Scientist: The target is a thioredoxin family protein from Flavobacterium: MKSFEQIIHSDKPVLIDFYLPVCAPCEKLATVLDSVKQSLGNRIKVVKVDVERNKALAHAYKVRLVPTVMLFQKGKKLWQQSGMVSSGELLGTILQKSN

The starting nanobody, numbered sequentially along its chain, is: QVQLQESGGGLVMTGGSLRLSCAVSGRTLSVLSIAWFRQAPGKEREFVSGMFWDNGRTYSADSVKDRFTISRDKTKNTVYLQMNSLKPEDTAVYYCAAYAPPPGSSSGSDMYLIYWGQGTQVTVSS

Every structure and effect on binding here is a prediction, presumably a sensible estimate, and none is a measurement.

What does Y112D do in the binder's CDR3?

Colleague: It scores far below the starting design, which stays the parent. Tyr112 lies against the target's Cys23 and Pro25, and its backbone hydrogen bonds to that of the target's Val66. With aspartate, the binder has no reliable placement. A short, charged side chain is probably a poor substitute for a ring on this nonpolar patch.

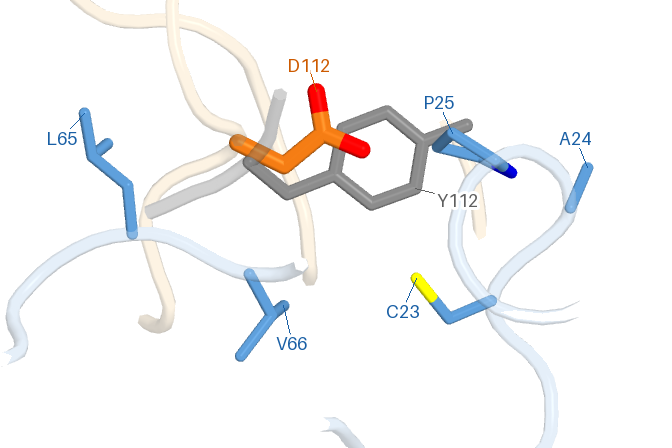
Y112D overlaid on the parent's pose near target Cys23, Pro25 and Val66, with the old side chain gray, the new one orange and target residues blue. Dashes in these pictures mark polar contacts in a single prediction; only those that persist from model to model count as bonds in the text.

Scientist: What about F52Y/D110V/Y112R/I114Y?

Colleague: That design ranks far worse. In the parent, CDR2's Phe52 covers target Val22, Cys23 and Ala24. In CDR3, Asp110 meets target Gly83 and hydrogen bonds to the Met84 backbone, while Ile114 touches target Leu20. The new complex is too uncertain to read. Losing the Tyr112 ring again is suspicious, but no single mutation can be blamed.

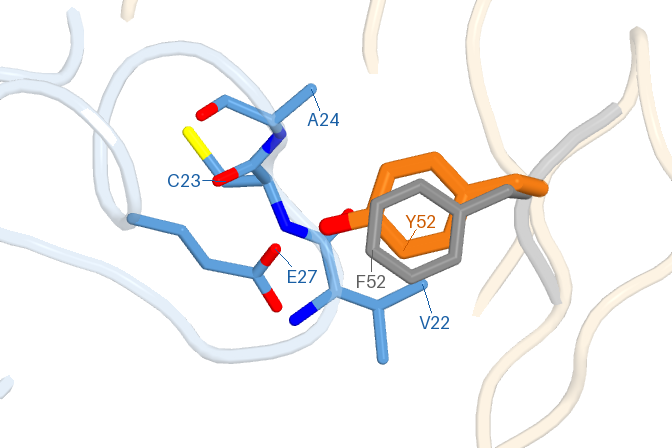
F52Y overlaid on the parent's pose, beside target Val22, Cys23, Ala24 and Glu27.

Scientist: And Y59I/Y99V/D110L/M111T?

Colleague: It also falls far below the parent. The binder's Tyr59 rests on target Pro21 and Val22, and its Tyr99 spans Leu20, Val22 and Cys23 while hydrogen bonding to the Pro21 backbone. Its Met111 reaches target Leu65, Ser82 and Gly83. Smaller, branched replacements may leave these surfaces uncovered, but no dependable pose emerges to show it.

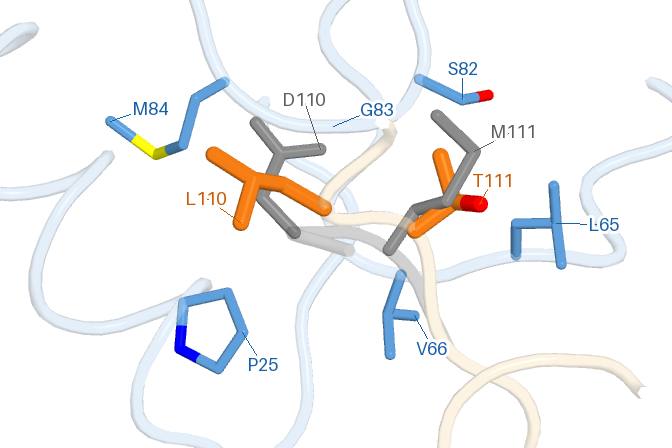
M111T and D110L near target Leu65, Ser82, Gly83 and Met84.

Scientist: How does Y99W/D110W/M111T/L113E fare?

Colleague: Far worse than the parent, so none of it carries forward. It puts bulky tryptophans at two hydrogen-bonding positions, shortens Met111 and adds a charge at binder Leu113, which touches target Arg64 and Leu65. The docking becomes uncertain, and the individual effects can't be separated.

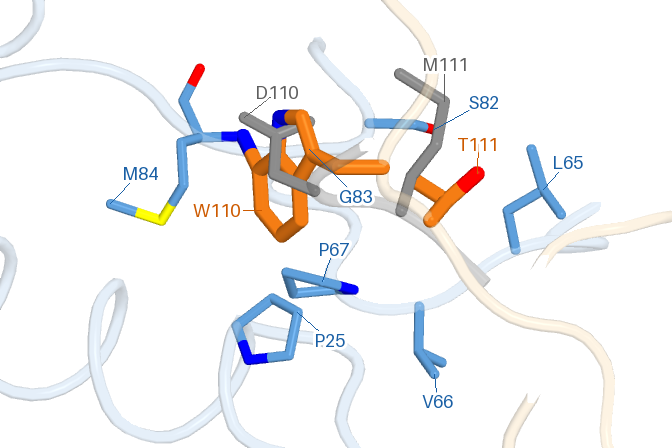
D110W and M111T near target Leu65, Ser82, Gly83 and Met84.

Scientist: What happens with S106P in CDR3?

Colleague: It scores above the parent and takes its place. Neither serine nor proline holds steady contact with the target, so contacts don't explain the gain. Proline restricts the backbone and might favor the loop's bound shape.

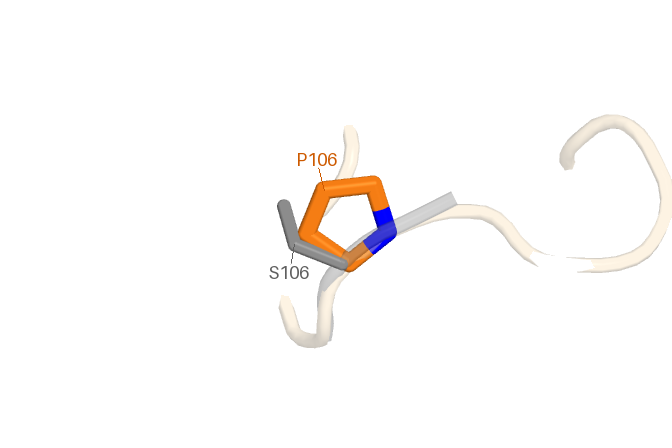
S106P, with no target residue close enough to draw.

Scientist: With Pro106 in place, what does R57H do in CDR2?

Colleague: The design ranks far worse. The binder's Arg57 forms a salt bridge with Glu27 on a target helix, and with histidine the binding arrangement is unresolved. Histidine is shorter and mostly neutral, so it probably can't replace that pairing.

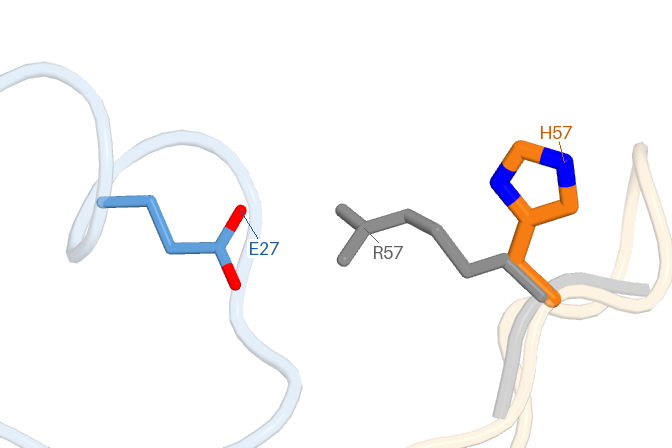
R57H overlaid on the parent's pose, beside target Glu27.

Scientist: And D110V by itself?

Colleague: It lands far below the parent. Valine still touches the target's Gly83 and Met84 and adds Pro25, but the hydrogen bond to the Met84 backbone is gone. Extra nonpolar contact apparently doesn't make up for it.

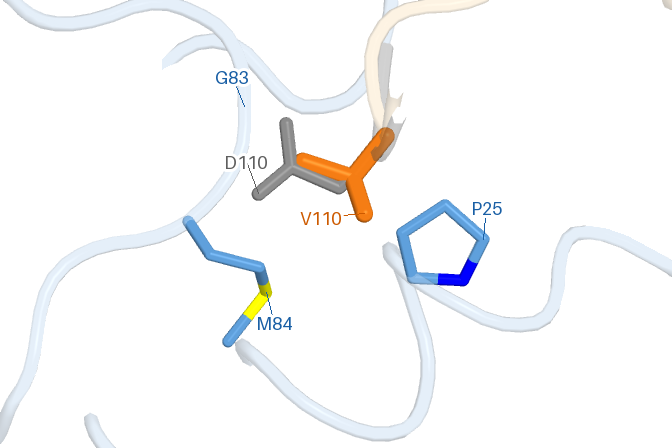
D110V among target Pro25, Gly83 and Met84.

Scientist: What about L29S in CDR1?

Colleague: That one ranks far worse. Neither side chain consistently touches the target, although elsewhere the binder's Met111 loses contact with target Gly83. Leucine may support the binder's loops from within, but the contacts hardly account for so large a drop.

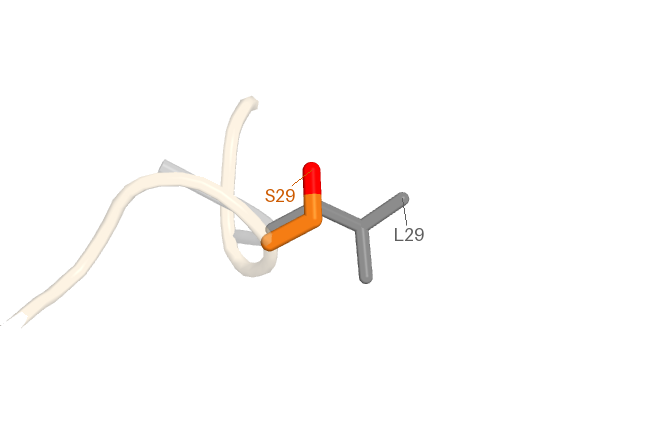
L29S, with no target residue within drawing range.

Scientist: How does L113E do alone?

Colleague: It ranks better and becomes the parent. In the previous parent, Leu113 sits against target Leu65, whereas glutamate only grazes Arg64 and Leu65. A negative charge may suit the neighborhood of Arg64, though no salt bridge appears. The earlier combination containing L113E was evidently a poor guide to its own effect.

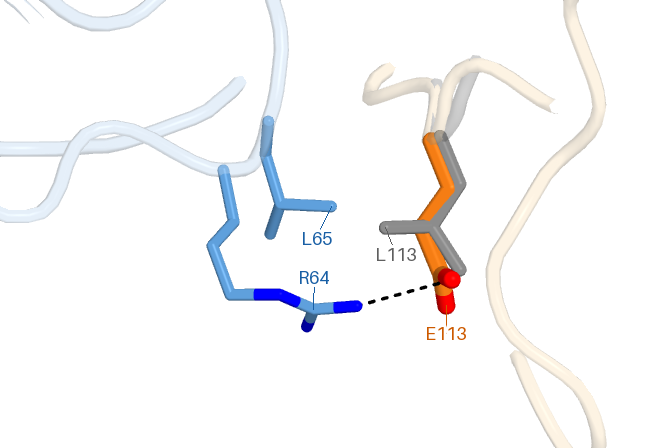
L113E beside target Arg64 and Leu65.

Scientist: On the parent with Pro106 and Glu113, what does D110S do?

Colleague: It scores below that parent. Serine keeps the hydrogen bond to the target's Met84 backbone but gives up Gly83, as does the binder's neighboring Met111. The retained bond may explain why the cost is smaller than with valine, while the thinner contact may explain why there is still a cost.

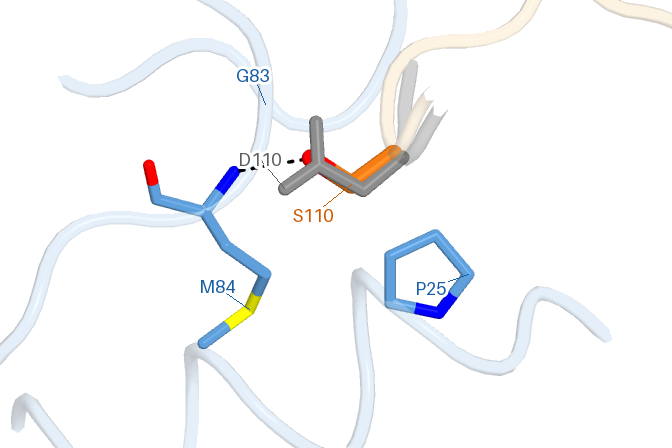
D110S near target Pro25, Gly83 and Met84.

Scientist: And Y112K?

Colleague: The ranking is far worse, and the binder's position on the target becomes uncertain. Lysine could in principle keep the backbone bond to target Val66, but it offers no flat face to Cys23 and Pro25. Since either charge fares badly here, the ring itself probably matters.

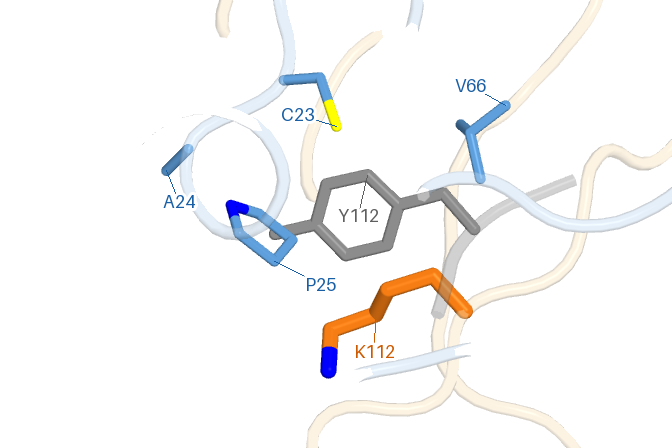
Y112K near target Cys23, Ala24, Pro25 and Val66.

Scientist: What does R57H do now that the parent has Glu113?

Colleague: Again it scores far below the parent. This time the pose is readable: His57 has no lasting contact with the target, the salt bridge to Glu27 is lost, and the binder's Phe52 also stops touching Glu27. That supports the idea that arginine anchors CDR2 to this helix.

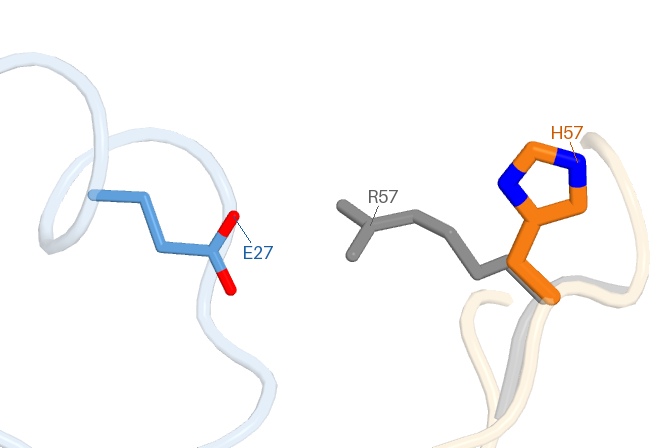
R57H beside target Glu27.

Scientist: What about D110E?

Colleague: It ranks worse than the parent. The longer acid touches target Pro25 and Met84 and forms a salt bridge with Lys28, but it loses Gly83 and the Met84 backbone bond. The new charge pair may partly offset those losses, yet keeping the charge isn't enough.

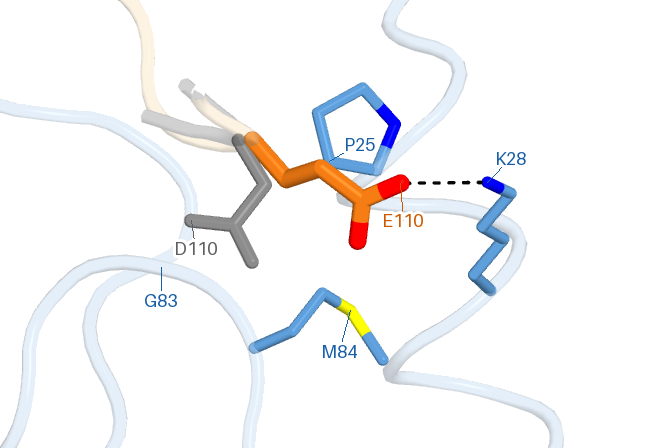
D110E among target Pro25, Lys28, Gly83 and Met84.

Scientist: And Y59F in CDR2?

Colleague: It scores about level with the parent, so Tyr59 stays. Phenylalanine covers the target's Pro21 and Val22 just as tyrosine does, suggesting that the hydroxyl contributes little.

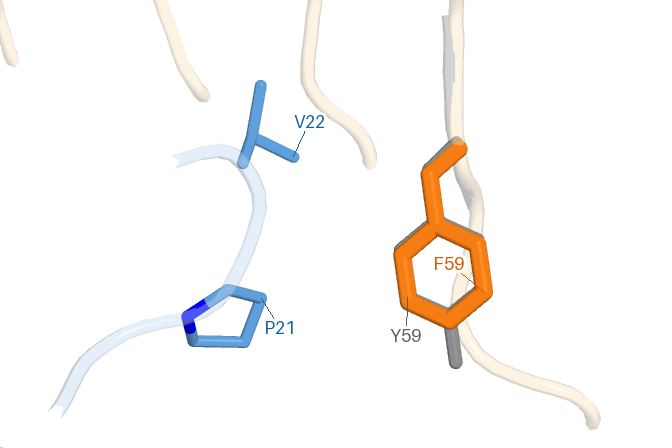
Y59F against target Pro21 and Val22.

Scientist: How does D110F fare?

Colleague: It comes in far below the parent. The ring touches only target Met84, without the hydrogen bond, and the binder's Met111 loses Gly83 too. As with valine, a nonpolar side chain seems ill suited to facing exposed target backbone.

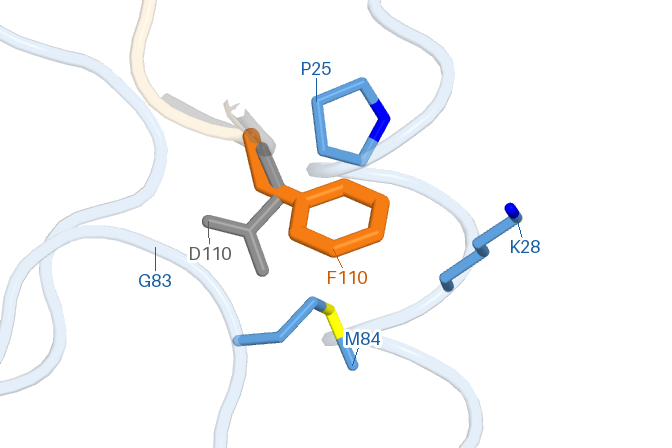
D110F near target Pro25, Lys28, Gly83 and Met84.

Scientist: What happens with L32A/F52Y/D110S/M111R?

Colleague: This design ranks better and replaces the parent. Tyr52 keeps contact with target Val22, Ala24 and Glu27, gives up Cys23, and gains a hydrogen bond to Glu27. Ser110 preserves the Met84 backbone bond, and Arg111 lies along target Leu65 and Ser82, though neither touches Gly83. CDR1 position 32 makes no steady target contact before or after.

The bond from Tyr52 is a plausible contributor, but nothing isolates it. D110S alone scores below the same parent, so the other mutations apparently outweigh its cost or change its effect.

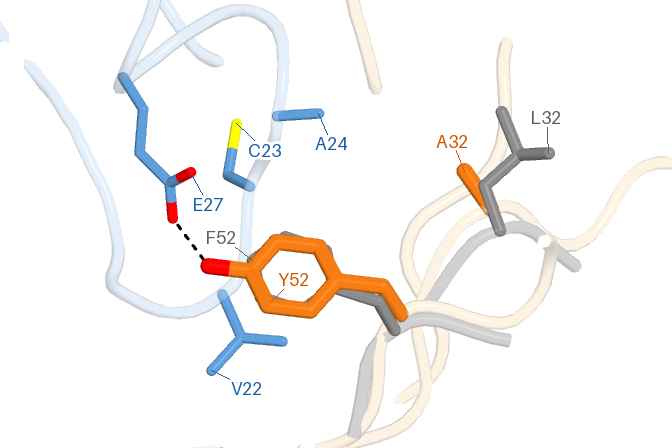
F52Y and L32A, with target Val22, Cys23, Ala24 and Glu27.

Scientist: Which design is best overall?

Colleague: That last one, carrying L32A/F52Y/S106P/D110S/M111R/L113E. It ranks far better than the start, and its interface is predicted with confidence: QVQLQESGGGLVMTGGSLRLSCAVSGRTLSVASIAWFRQAPGKEREFVSGMYWDNGRTYSADSVKDRFTISRDKTKNTVYLQMNSLKPEDTAVYYCAAYAPPPGSPSGSSRYEIYWGQGTQVTVSS

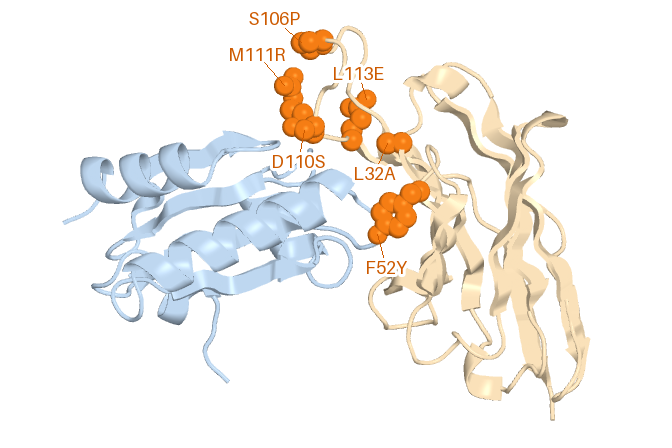
The final complex, with the target pale blue, the binder pale orange and side chains that differ from the start as orange spheres.

Scientist: So what does this target want from a binder?

Colleague: The predictions favor aromatic cover over the target's Leu20 to Pro25 stretch. Binder Tyr112 supplies a ring against Cys23 and Pro25 plus a backbone bond to Val66, and position 59 accepts tyrosine or phenylalanine. Tyr99 also sits there, though it is never changed alone. Target Glu27 favors a long, positive partner at binder position 57, joined in the best design by the Tyr52 hydroxyl. Position 110 favors a short polar side chain that bonds to the Met84 backbone: aspartate, or serine in the final combination.

The framework contributes too, through untested contacts: binder Phe37 and Phe47 meet the Leu20 to Val22 loop, while binder Arg45 and Glu46 pair with target Glu52 and Arg53, respectively. Outside the close contacts, the predictions favor binder Pro106 and Glu113. They argue against aspartate or lysine at 112, histidine at 57, nonpolar or longer side chains at 110, and serine at 29, even though that position makes no steady contact with the target.